The target was NADH dehydrogenase, possibly a single domain of it: MIDSYDFGEIVIDGRRYFRDLILFPERVESGWWRREGHNLSVEDLEEVLKEKPEILIVGTGYAGLMKVSKEVRDRVKALGIELIVQRTEEACRTYNNLIQSGRKVVAALHLTC

The starting binder was a nanobody, numbered here sequentially along its chain: QVQLVESGGGMVQPGGSLRLSCAASGFTFSDDYMHWVRRAPGKGPEWVSTISDDGSLISYADSVEGRFTISRDNAKNTLYLQMNSLKPEDTALYYCAKESSYGSEGVLDYWGQGTQVTVSS

The structures and binding effects that follow, however plausible, were computed rather than measured.

## Candidate 1: Y33N

We began in the binder's CDR1 with Y33N. Relative to the parent sequence, meaning the best design so far, it greatly weakened the predicted association. The tyrosine had rested against target H38 and L65, whereas the variant could not be placed reliably. A short, polar amide was probably a poor substitute for that broad ring.

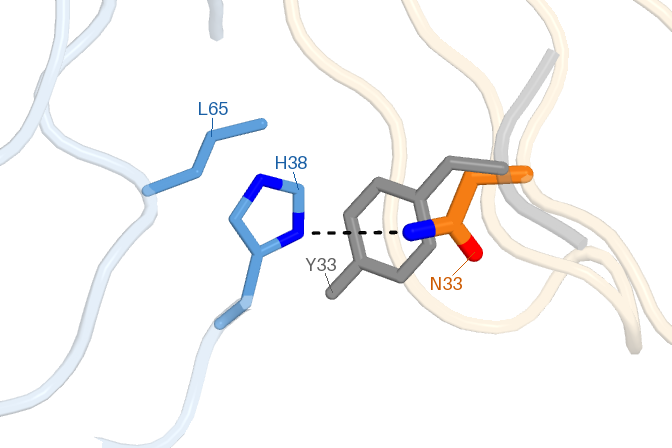
Y33N beside target H38 and L65, with the old side chain gray, the new one orange and target residues blue. Throughout, dashed lines are the polar contacts of just the one model drawn; a bond that most other predictions lack is treated as absent in the text.

## Candidate 2: G103D

For G103D, in CDR3, we'd expect binding to be far weaker than the parent's. The glycine backbone had hydrogen-bonded to target W33 and to the backbones of R34 and R35. No dependable binding geometry emerged with aspartate, which may have crowded that close approach or restricted the loop's shape.

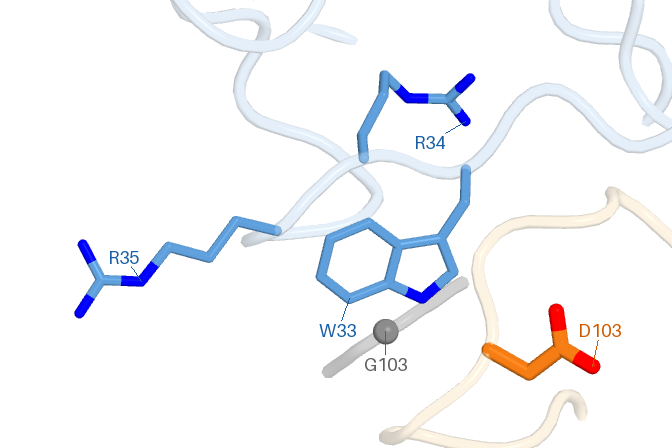
G103D with target W33, R34 and R35.

## Candidate 3: S101D

Under S101D, also in CDR3, the predicted affinity dropped sharply. The serine had shared a backbone hydrogen bond with target G37. Aspartate could in principle make the same bond, so its charge or size may have disturbed the loop, but the variant's placement was too uncertain to tell.

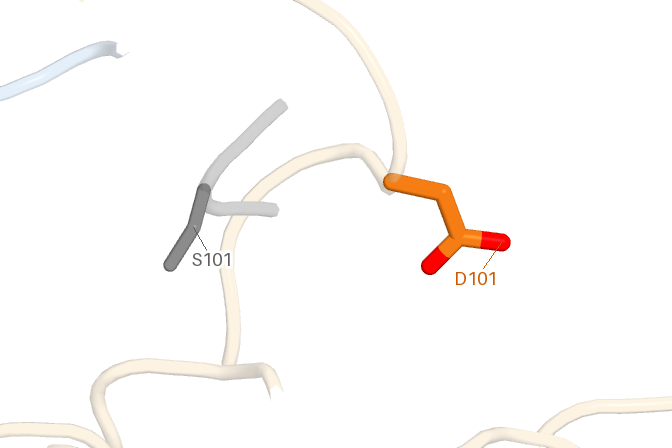
S101D, with the variant laid onto the parent's pose.

## Candidate 4: S104L

Relative to the parent sequence, S104L greatly weakened the modelled association. This CDR3 serine had paired its backbone with that of target R34. The variant had no convincing fit, perhaps because a bulky, nonpolar leucine was hard to accommodate where the chains ran so close.

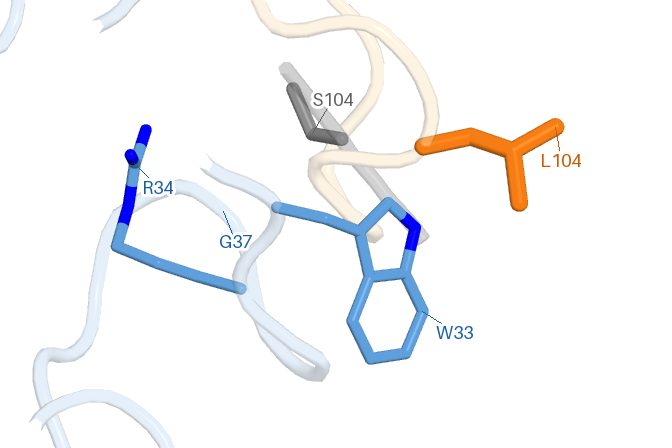
S104L with target W33, R34 and G37.

## Candidate 5: Y33V

Back in CDR1, Y33V was expected to bind more weakly than the parent. The tyrosine had covered target H38 and L65, and where valine would sit remained unclear. Valine is hydrophobic but short, which suggested that reach mattered here as well as nonpolar character.

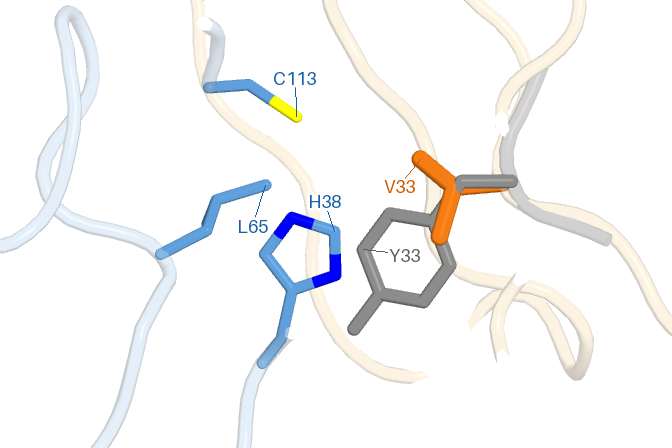
Y33V with target H38, L65 and C113.

## Candidate 6: E105P and G106P

Under the CDR3 pair E105P and G106P, the computed affinity fell steeply. Binder E105 had lain against target R19, G31 and W33, with a salt bridge to R19 and a backbone hydrogen bond to D20. Binder G106 had just grazed target D20, R34, H110 and T112.

Proline restricts the backbone and lacks an amide hydrogen, so two in a row plausibly distorted this stretch. No reliable complex emerged, and we couldn't divide the blame between the edits.

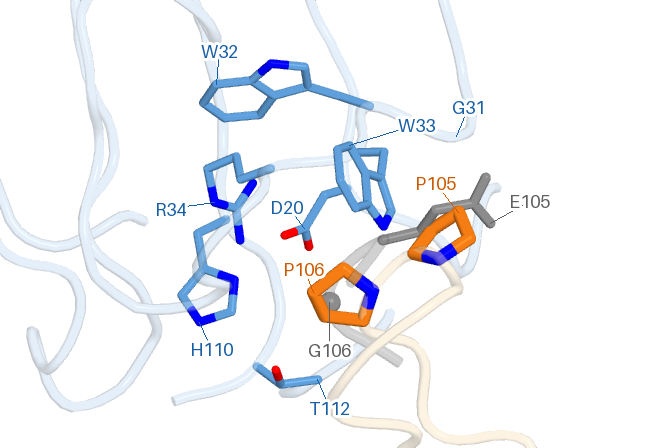
E105P and G106P with target D20, G31, W32, W33, R34, H110 and T112.

## Candidate 7: Y33H

Compared with the parent sequence, Y33H greatly weakened the predicted association and left the binder's position uncertain. Histidine kept an aromatic ring where tyrosine had met target H38 and L65, but a smaller, more polar one. Apparently, not just any ring would do.

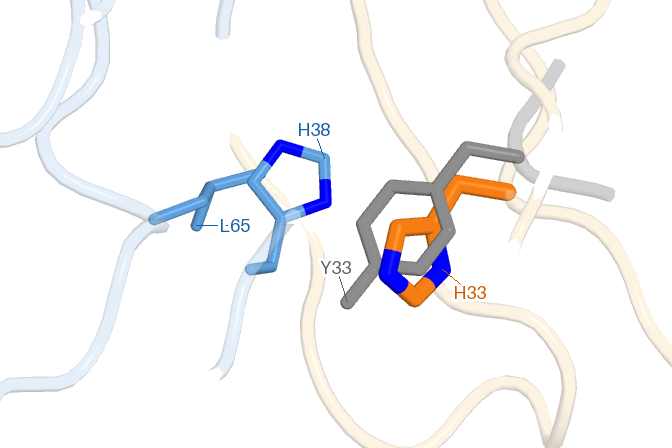
Y33H with target H38 and L65.

## Candidate 8: Y102G and E105S

For Y102G with E105S, we'd expect weaker binding than the parent's. These CDR3 edits removed a ring that had leaned on target E36 and a glutamate that had contacted target R19, G31 and W33, salt bridge included. Lost contact surface was a reasonable explanation, though the variant gave no trustworthy structure and neither edit was tried alone.

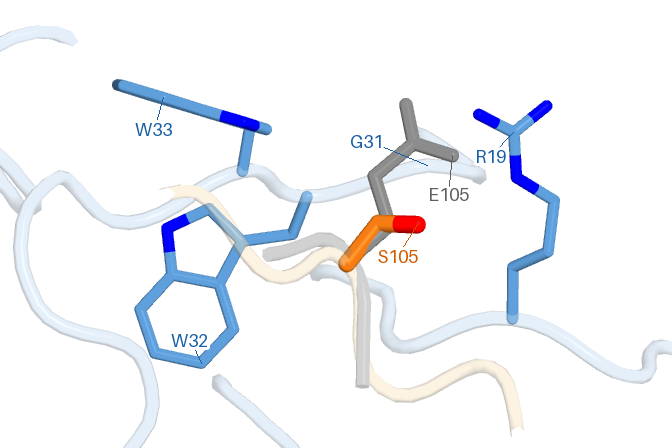
E105S with target R19, G31, W32 and W33.

## Candidate 9: S59D

Under S59D, in CDR2, the modelled affinity moved far downward. The serine had only brushed target A63, and the variant found no clear placement, so the contacts didn't explain such a large loss. Putting a charge near a nonpolar patch may have been costly.

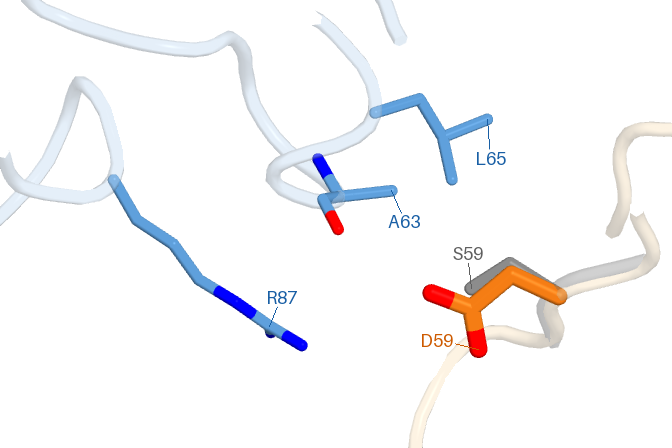
S59D with target A63, L65 and R87.

## Candidate 10: L108V

Relative to the parent sequence, L108V left the predicted association about the same. This CDR3 leucine had lightly touched target F7 and T112, and valine kept only the touch on F7. Binder E99 also stopped pressing against target H38. These contacts apparently contributed little, and the starting design remained the parent.

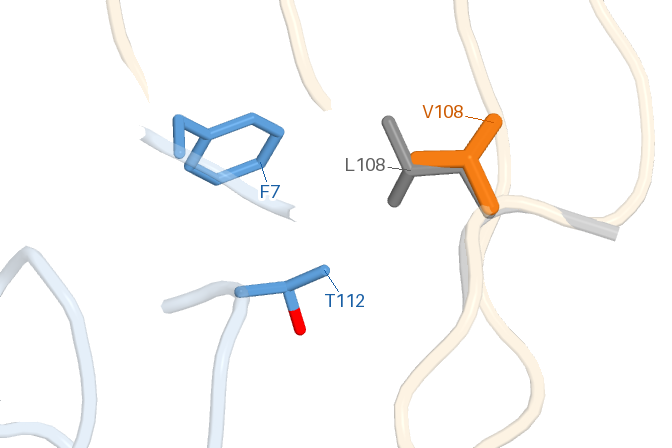
L108V with target F7 and T112.

## Candidate 11: S101G and E105Y

For S101G with E105Y, the expected binding was stronger than the parent's. Binder position 101 lost its backbone bond to target G37, leaving no steady contact. Binder Y105 gave up the salt bridge but still lay against target R19, G31 and W33 and kept the backbone bond to D20. Elsewhere, new hydrogen bonds joined binder E99 to target H38, and the binder's G106 backbone to target T112.

An aromatic ring suits the flat faces of arginine and tryptophan, and glycine may have let the loop settle differently. Neither edit could claim the credit alone, and both were carried forward.

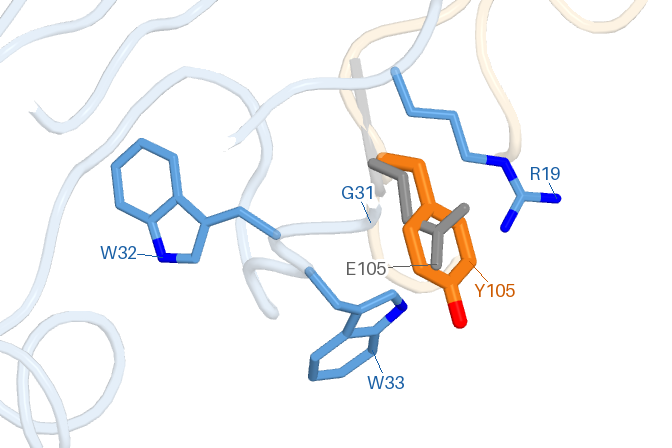
E105Y with target R19, G31, W32 and W33.

## Candidate 12: S59K and G106R

Under S59K and G106R, the predicted affinity fell far below the new parent's. Binder S59 had skimmed target A63 and L65, while the binder's G106 backbone had bonded to target T112. Arginine may have been too large for the glycine's space, but without a credible structure, the lysine remained a suspect too.

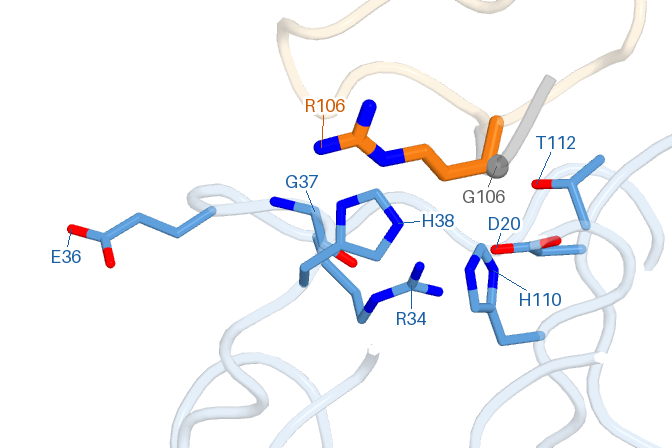
G106R with target D20, R34, E36, G37, H38, H110 and T112.

## Candidate 13: E99Y

Relative to the parent sequence, the CDR3 edit E99Y greatly strengthened the computed association. The glutamate had hydrogen-bonded to target H38. Tyrosine instead packed against that histidine and formed hydrogen bonds to target T112 and the backbone of C113. It seemed to suit this spot by offering both a flat ring and a polar tip. This single edit joined the parent sequence.

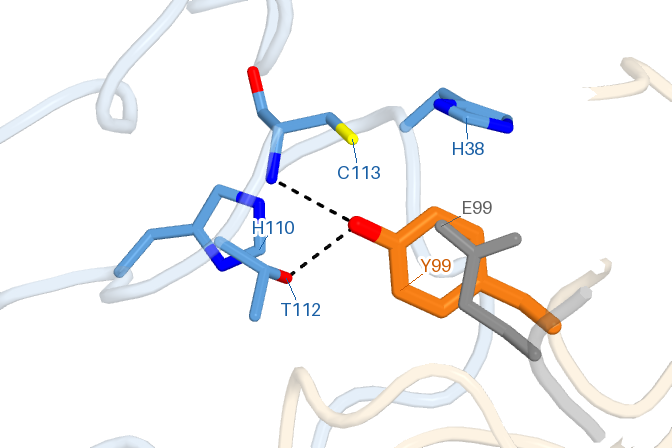
E99Y with target H38, H110, T112 and C113.

## Candidate 14: Y33N

Next came Y33N on the updated parent, and its expected binding was about on par with that parent's. The tyrosine had contacted target H38, whereas asparagine held no lasting contact. Meanwhile, binder Y99 gained packing against target C113.

Remember that this same edit had been very costly in the starting design. Perhaps Y99, which also covered target H38, had made Y33 dispensable, although the edits at 101 and 105 could have helped. An edit's effect depended on the sequence around it. The parent kept Y33.

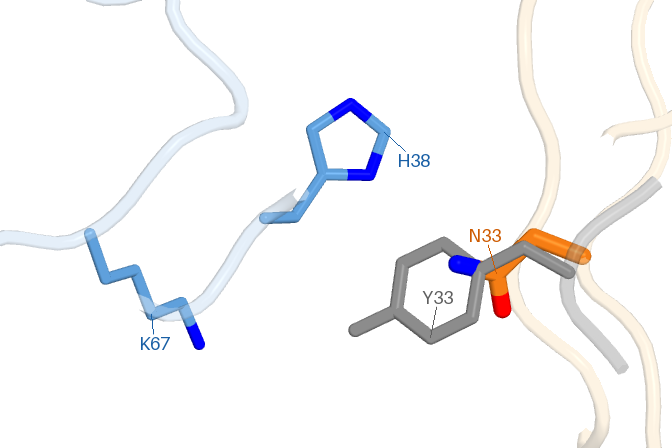
Y33N with target H38 and K67.

## Candidate 15: G103Y

Under G103Y, the modelled affinity moved downward. Tyrosine preserved the glycine's backbone bond to target R35 and added packing against target W33 and R35, so the contacts alone didn't account for the loss. As with aspartate earlier, a side chain may have strained a loop shape that glycine adopted easily. G103 stayed.

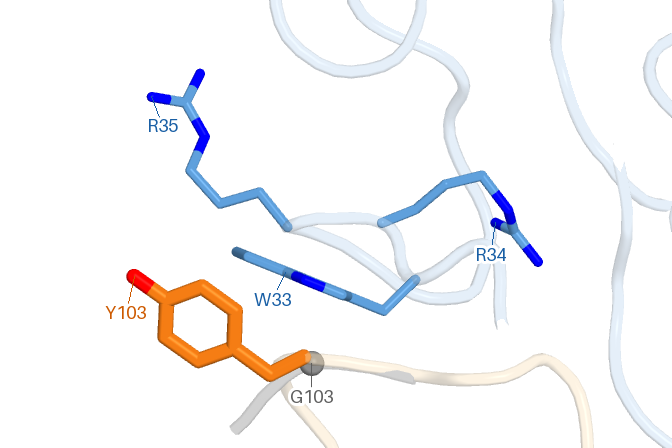
G103Y with target W33, R34 and R35.

## Candidate 16: S100P

Compared with the parent sequence, S100P strengthened the predicted association. Neither serine nor proline made steady contact with the target, but nearby binder Y102 came to rest against target W33 and R35. Proline may therefore have acted indirectly, holding CDR3 in a shape that presented that ring. The edit was kept.

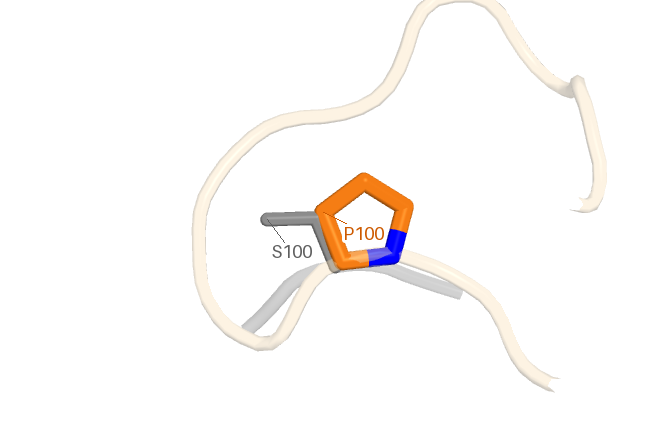
S100P in the binder's CDR3.

That brought us to the best design overall, which carried E99Y, S100P, S101G and E105Y. Its interface was modelled with confidence, and it was predicted to bind far better than the start.

Here was its sequence: QVQLVESGGGMVQPGGSLRLSCAASGFTFSDDYMHWVRRAPGKGPEWVSTISDDGSLISYADSVEGRFTISRDNAKNTLYLQMNSLKPEDTALYYCAKYPGYGSYGVLDYWGQGTQVTVSS

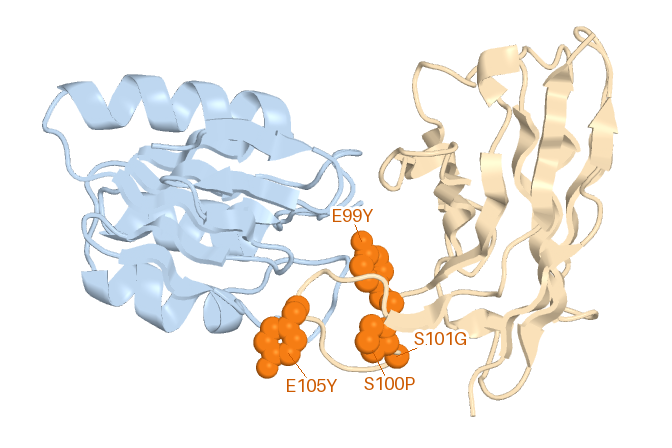
The whole final complex, with the target pale blue, the binder pale orange and the side chains that differ from the start as orange spheres.

So what did this target want from a binder? The predictions favored a CDR3 rich in well-placed tyrosines: Y99 against target H38 and bonded to T112 and C113, Y102 against target W33 and R35, and Y105 against target R19, G31 and W33. The evidence was clearest for Y99, since Y105 arrived together with G101. They also favored proline at 100 and small residues at 103, 104 and 106, whose backbones bonded to target R35, R34 and T112, respectively.

Around that loop, binder Y33 met target H38, though its ring mattered less in the later sequence. Other contacts came from positions that were never varied. Binder V37, P45 and W47 offered nonpolar surface to target F7, with W47 also reaching Y62, A63 and C113, while binder H35, T50 and V107 met target C113, L65 and R19, respectively.

The predictions argued against aspartate at binder positions 59, 101 or 103, and against bulk at 103 or 104. They also disfavored the paired edits that put prolines at 105 and 106, trimmed 102 and 105, or placed long positive side chains at 59 and 106. Above all, they favored rings where the target offered a surface to rest on, and small side chains where the binder's backbone needed to come close.